Interviewer: The target is the bacterial tRNA threonylcarbamoyladenosine biosynthesis protein TsaE: MFKVSLSGADATRQFGYDLGSKLVPSDLVCLSGPLGAGKTTFAQGLAKALGIADPISSPTFVLMNEYEGKIPLLHLDAYRMEDFEWDELRDAGFEEFLGRTDAVRLIEWPEMVERYLPAPRFWVRLEIQDEERLASYEGE

The starting minibinder is: MSDRELREEAEARAAKVRALAERNERSRRLFEEFQRSVEELRAAGRLTGETYGFLVRVLEILIEREQ

Predicted complex (target, then binder):
């Protein structure tokens, strides 16, 4: 478990970049945190490290998106998938998403599908505490 | 299946889901949110058949649960 204090959007973006610089194709990154904790800013930094020039967005509705870069990024927001059964996830295409070993895969709200995920390279948790942003993560 | 075939399948499924979504207000709002996401991806050039199919299938499950 590693902990980092994030003093603003620039720090959050840099943190995403630093972890993103360690990633290779097939890596899975789980990104937890409440709305407003900086998940999109973190994802922007991570994407920049993968050589992605396109802007990253993460609307609250379920989103699966692919970004081209030096290493492709598959971005999934699982917010609305709570209580989905495996056969529903499989029928939607979740198994194919998990099988994309040519890309880095980033999942927001991973708790919703946690029981079906392989062990991620990093599990990053962003928190808001008394107007401060905090990050903790597991993995190397 | 080709990307074109996957997109066509997703479009046909979305049309069926639209009809189901009109049955109640909450389902209609979900469909509207889905449509906005699809248009954002299309405008950005990132609406692949795989992505579109994924969104439609998730939407269908959510709307069926509202019935």
């Amino acid at each position: 478990m590693f902990k980092v204090s994030l003093s603003g959007a620039d720090a959050t973006r840099q943190f995403g970049y630093d972890l993103g610089s360690k990633l290779v194709p097939s890596d899975l990154v789980c990104l937890s945190g409440p709305l407003g904790a900086g998940k999109t800013t973190f994802a922007q930094g991570l994407a920049k490290a993968l050589g992605i020039a396109d802007p990253i967005s993460s609307p609250t509705f379920v989103l699966m998106n692919e970004y081209e870069g030096k290493i492709p990024l598959l971005h999934l927001d699982a917010y609305r998938m709570e209580d989905f059964e495996w056969d529903e996830l499989r029928d939607a295409g979740f198994e194919e998403f998990l099988g994309r070993t040519d890309a880095v895969r980033l999942i927001e709200w991973p708790e919703m599908v946690e029981r079906y995920l392989p062990a991620p390279r990093f599990w990053v948790r962003l928190e808001i505490q008394d107007e401060e942003r905090l990050a903790s993560y597991e993995g190397e | 299946m080709s990307d074109r075939e996957l997109r066509e399948e997703a479009e046909a499924r979305a049309a069926k889901v639209r009809a189901l979504a009109e049955r109640n207000e909450r389902s209609r709002r979900l469909f509207e949110e889905f449509q906005r996401s699809v248009e954002e991806l299309r405008a950005a050039g990132r609406l692949t058949g795989e992505t579109y199919g994924f969104l439609v299938r998730v939407l269908e499950i959510l709307i069926e649960r509202e019935q």

Designer: Every structure and binding effect here is a computed estimate, not a measurement.

Interviewer: Is the predicted effect of R46Y/L59I/L62V on affinity positive, negative, or null?

Designer: Strongly negative. In the starting design, the binder's loop residue R46 forms a salt bridge with target D54, while its L59 and L62 lean on target F61. Tyrosine cannot keep that charge pair, but the variant has no reliable modelled placement, so the cause is uncertain.

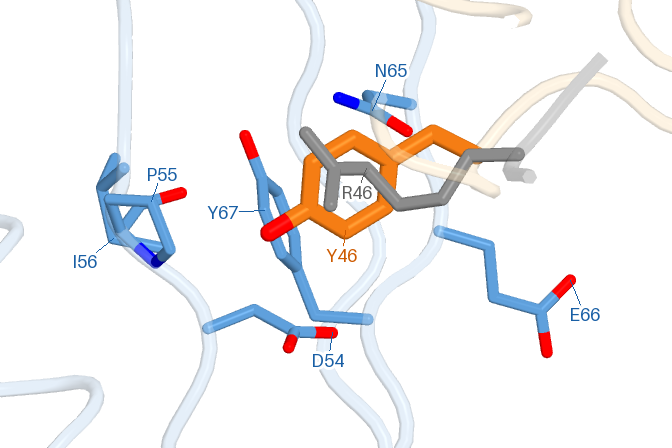
R46Y (old side chain gray, new orange) is laid onto the earlier pose near target D54, N65 and Y67 (blue). Throughout, dashed lines are the polar contacts of just the one model drawn; the text counts only contacts that most of the models share.

Interviewer: Does F34I/V58I/I61V cost us any predicted binding?

Designer: Yes, binding is lost. Binder I58 reaches further across the target, to L63, M81 and A92, but I34 only grazes target F61, where phenylalanine sat firmly. Losing that ring may outweigh the added packing.

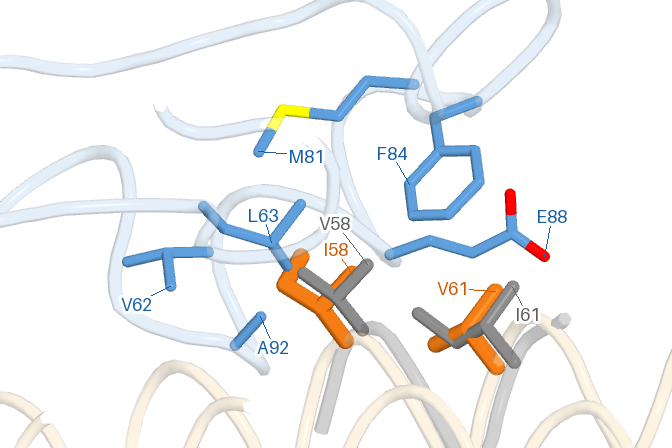
V58I and I61V are shown with target L63, M81, F84 and E88.

Interviewer: Would you expect E50Q/T51N to loosen the binder's hold?

Designer: No, it should tighten it. On binder helix 3, T51 hardly reaches target M64, whereas N51 packs against it and hydrogen-bonds to its backbone. An amide suits a strand's exposed backbone, which may compensate for Q50 giving up the salt bridge to target R100. This variant becomes the incumbent, the design we build on.

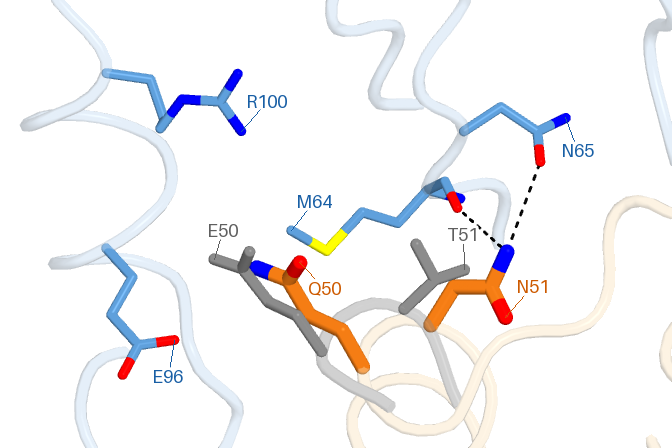
E50Q and T51N are shown with target M64, N65 and R100.

Interviewer: With S37H/R65Y, would you predict a stronger or weaker binder?

Designer: Much weaker. Binder S37 hydrogen-bonds to the backbone of target F61, and binder R65 to that of target D83, while also pairing with target E88. Rings may fit poorly at either spot, though no dependable structure emerges to show it.

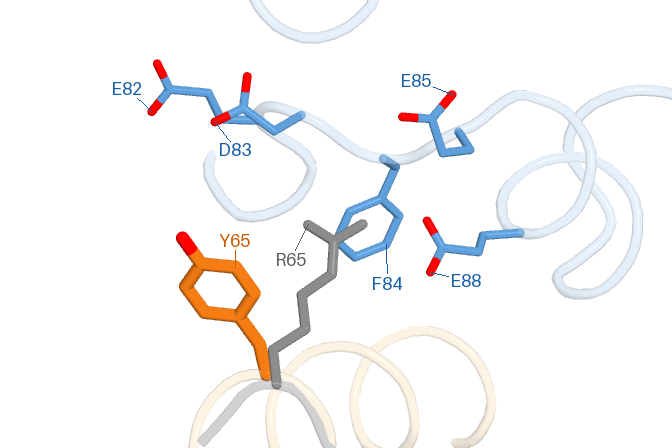
R65Y is overlaid on the earlier pose beside target D83, F84 and E88.

Interviewer: What is the expected effect of N51Q/F54L/R65L?

Designer: Strongly negative. Binder F54 nestles among target M64, L76, M81, A92 and G93. Leucine would fill that hydrophobic pocket less fully, and could not make binder R65's polar contacts. With no trustworthy pose, both explanations are inferences.

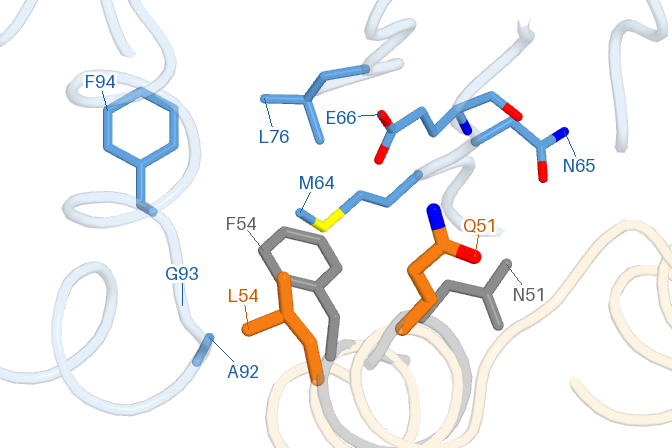
F54L and N51Q are overlaid on the earlier pose near target M64, L76 and A92.

Interviewer: Does Q50R/L55T/V58I/I61L cost anything in modelled binding?

Designer: No, it gains binding. Binder R50 finds a salt bridge with target E96. T55 keeps leucine's packing on target V62 and adds a hydrogen bond to the target's L63 backbone. I58 trades target V62 and F84 for L63, M81 and A92, while L61 keeps isoleucine's partners. V58I also appeared in a losing variant, so the credit belongs to the combination, our new incumbent.

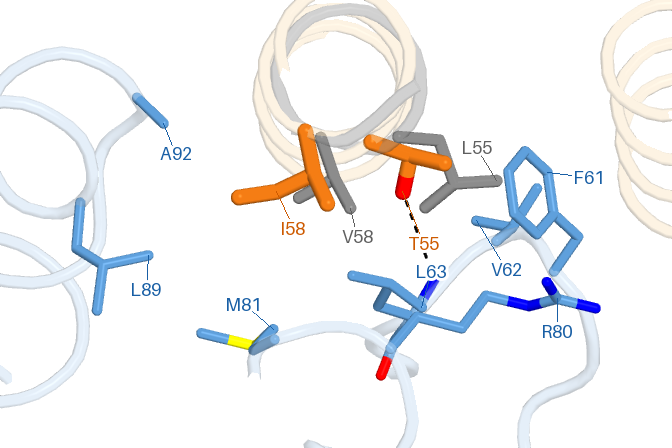
V58I and L55T are shown with target V62, L63, M81 and A92.

Interviewer: Would you expect F34E/R46M/L59I to loosen the hold?

Designer: Yes, I expect it loosens. Binder M46 adds packing on target N65, but E34 and I59 largely let go of target F61, and binder S37 loses its hydrogen bonds to that loop. The exposed target ring probably prefers close hydrophobic neighbours.

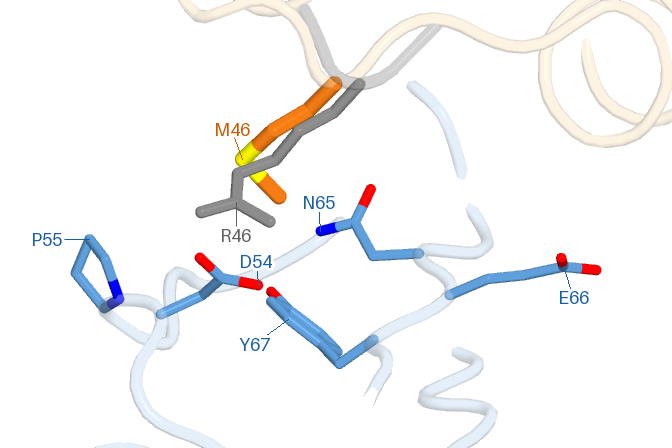
R46M is shown with target N65 and Y67.

Interviewer: Is R50L/F54N/R57L/L62K predicted to be stronger or weaker?

Designer: Far weaker. The binder gives up the arginines that engage target E96 and the D91 backbone, and puts polar groups where its F54 and L62 make hydrophobic contacts. Any of these could matter, and the complex is too uncertain to tell which.

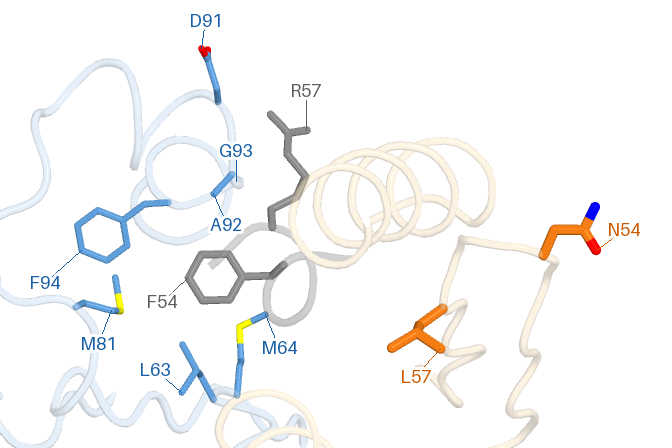
F54N and R57L are overlaid on the earlier pose near target M81, D91, A92 and F94.

Interviewer: Is the computed effect of S37I/V38W/F54W/L62Y positive, negative, or null?

Designer: Strongly negative. Binder W54 still occupies the pocket, and it and Y62 add hydrogen bonds to the backbones of target V62 and R80. However, I37 cannot make serine's hydrogen bonds, binder N51 loses its bond to target M64, and binder E33 its bridge to target R80. The extra bulk may unsettle the fit.

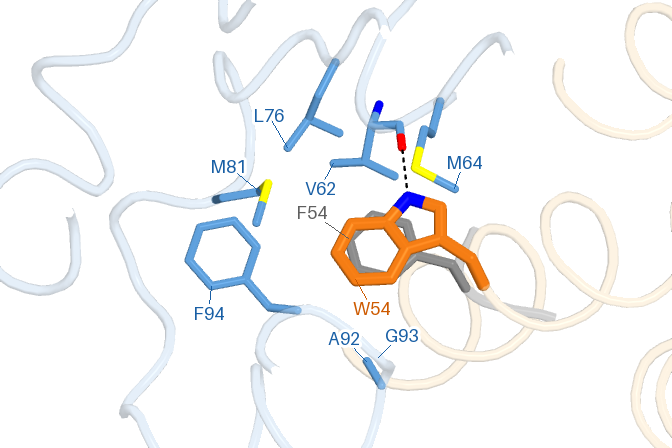
F54W is shown with target V62, M64, L76 and F94.

Interviewer: Does E33D/N51Q/L59Q/L61K sacrifice any predicted binding?

Designer: Yes, it loses ground. Binder Q51 keeps the target M64 backbone bond and adds one to target N65. But the shorter D33 no longer pairs with target R80, Q59 merely brushes target F61, and K61 drops its packing on target E88. Together those losses plausibly dominate.

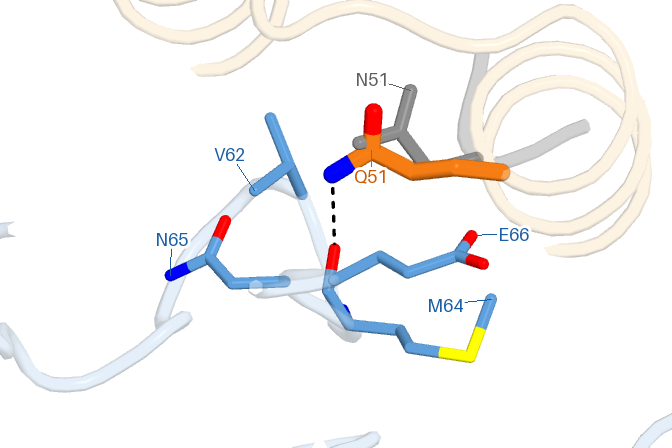
N51Q is shown with target V62, M64 and N65.

Interviewer: Should we expect F34L/F54W to loosen the grip?

Designer: Yes, it should loosen. Binder L34 still touches target F61, and W54 keeps phenylalanine's partners and adds target M64. Yet binder S37 and N51 lose their bonds to the target backbone. As in the earlier tryptophan variant, a larger ring may nudge its neighbours out of position.

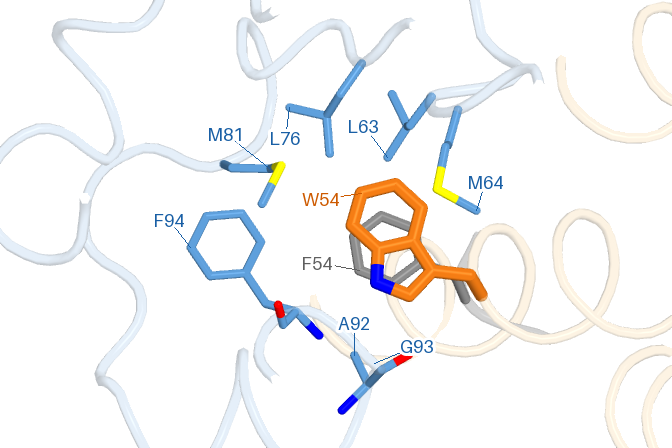
F54W is shown with target L63, M64, M81 and F94.

Interviewer: Would L6R/S37A/L41Q give a stronger or weaker binder in the prediction?

Designer: Stronger. On binder helix 1, L6 has no lasting target contact, whereas R6 forms a salt bridge with target E96. Q41 packs on target V62 as leucine did, and A37 gives up serine's hydrogen bonds, so these appear dispensable here. The new charge pair is a plausible explanation, though it is not isolated. This is now the incumbent.

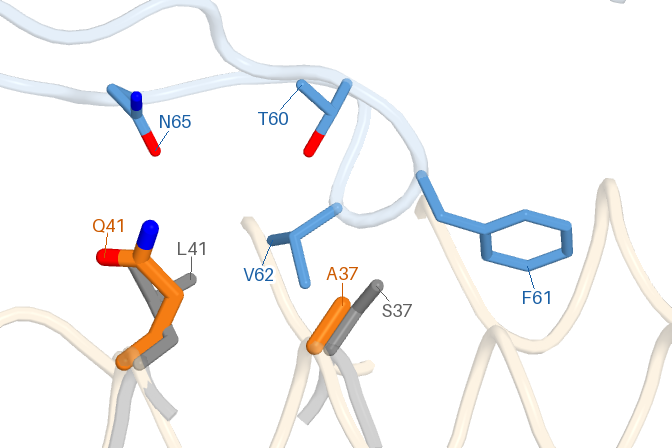
S37A and L41Q are shown with target T60, F61 and V62.

Interviewer: What effect on affinity is predicted for A37F/F54E?

Designer: A large negative one. Binder F37 gains packing on target P59 and F61, but E54 keeps only target A92 from the pocket and sits near the like-charged target E96. Vacating a hydrophobic site while adding repulsion is probably costly.

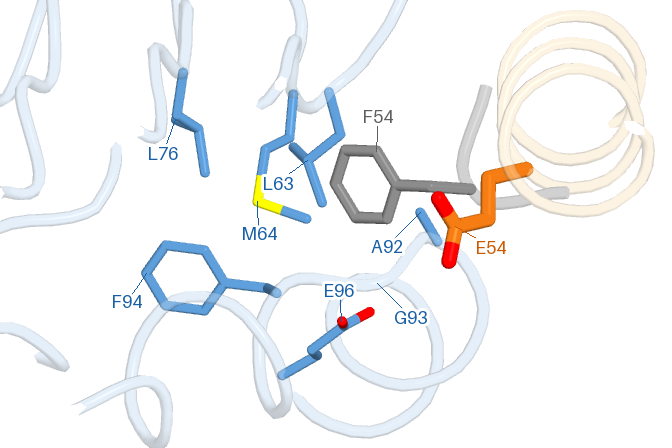
F54E is shown with target L76, A92, F94 and E96.

Interviewer: Does N51D/L59I/L61F/L62F cost us modelled binding?

Designer: Yes, a great deal. The new hydrophobic residues keep their predecessors' partners. Binder D51, however, swaps the target M64 backbone bond for one to target E66, bringing negative charges together, and binder R65 loses its bond to the target's E82 backbone. Repulsion may contribute, although new salt bridges form elsewhere.

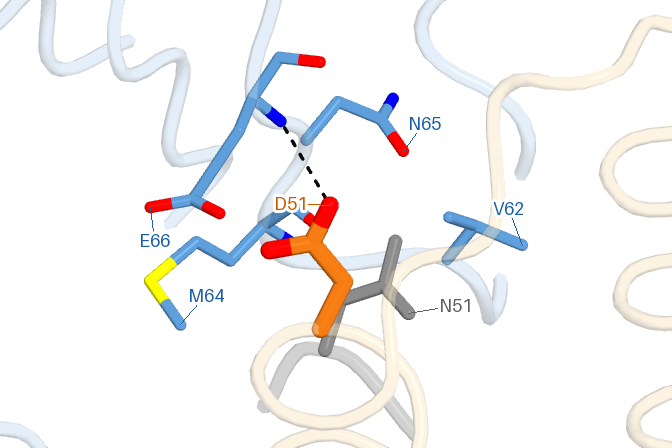
N51D is shown with target M64, N65 and E66.

Interviewer: Would you expect A37M/R46Y/L61F to loosen the hold?

Designer: Yes, that is the prediction. Binder M37 gains packing on target F61 and L63, and the new phenylalanine keeps leucine's contacts with target F84 and E88. Y46 abandons arginine's place against target Y67, which may matter, but the contacts do not clearly explain the decline.

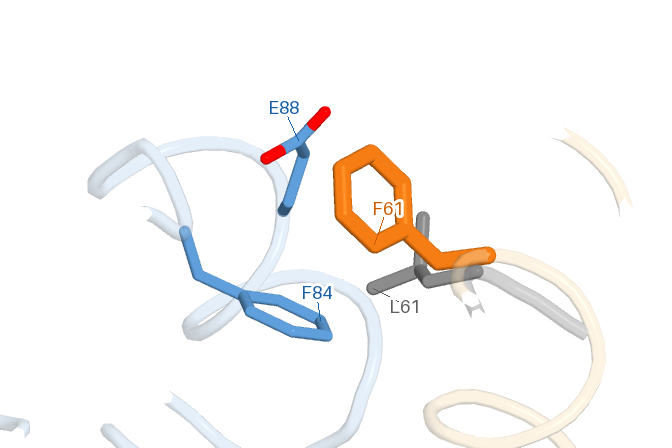
L61F is shown with target F84 and E88.

Interviewer: With E33R/I58L/R65S, is the predicted binder stronger or weaker?

Designer: Much weaker. Binder R33 turns an attraction to target R80 into a repulsion. S65 seems too short to reach target E82, D83 and F84 as arginine does, and L58 trades target L63 and A92 for V62. The cost is probably shared.

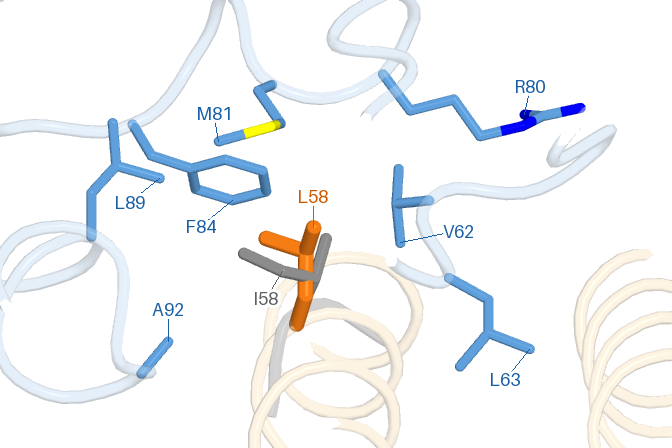
I58L is shown with target V62, L63, M81 and A92.

Interviewer: Is the expected effect of F34M/V38A/F54Y/T55V positive, negative, or null?

Designer: Strongly negative. Binder M34 still touches target F61, but Y54 loses target L63, M81 and F94, perhaps because the pocket accommodates its hydroxyl poorly. V55 has threonine's shape without the hydroxyl, and the bond to the target's L63 backbone disappears.

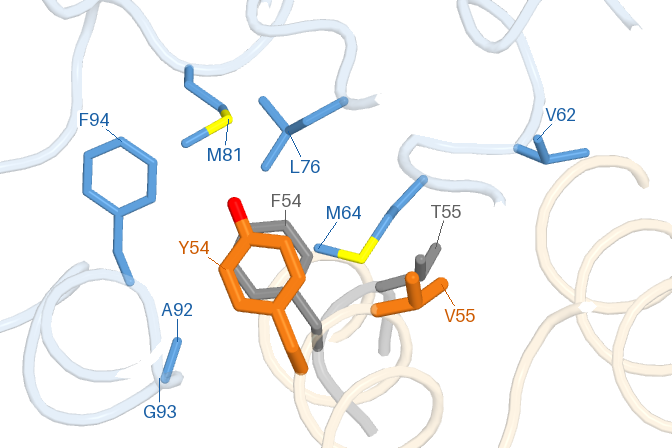
F54Y and T55V are shown with target M64, L76, M81 and F94.

Interviewer: Which design comes out best overall?

Designer: The incumbent, carrying L6R/S37A/L41Q/E50R/T51N/L55T/V58I/I61L, is predicted to bind far better than the start: MSDRERREEAEARAAKVRALAERNERSRRLFEEFQRAVEEQRAAGRLTGRNYGFTVRILELLIEREQ

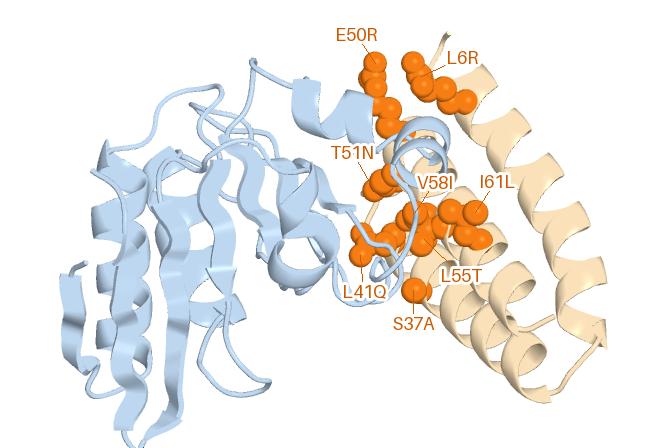
The final complex shows the target in pale blue, the binder in pale orange and the substituted side chains as orange spheres.

Interviewer: What does this target want from a binder?

Designer: The predictions favor a hydrophobic core along binder helix 3. Binder F54 fills the pocket of target L63, M64, L76, M81, A92, G93 and F94, with I58 alongside. Binder L61 and L62 cover target F84, while L30, F34 and L59 surround target F61.

Around that core, they favor neutral hydrogen-bonding side chains, binder N51 and T55, against the backbone of target M64 and L63. Charges should complement the target: binder R6 and R50 for target E96, and binder E33 for target R80. Binder R57 and R65 offer long hydrogen-bond donors to the target backbone at D91, E82 and D83.

Every variant replacing binder F54, F34, L59, L62 or R65 fares worse, as does every one with a bulky residue at binder position 37, though always alongside other substitutions. The predictions argue for leaving those anchors alone, keeping position 37 small, and avoiding like charges near target R80, E66 and E96.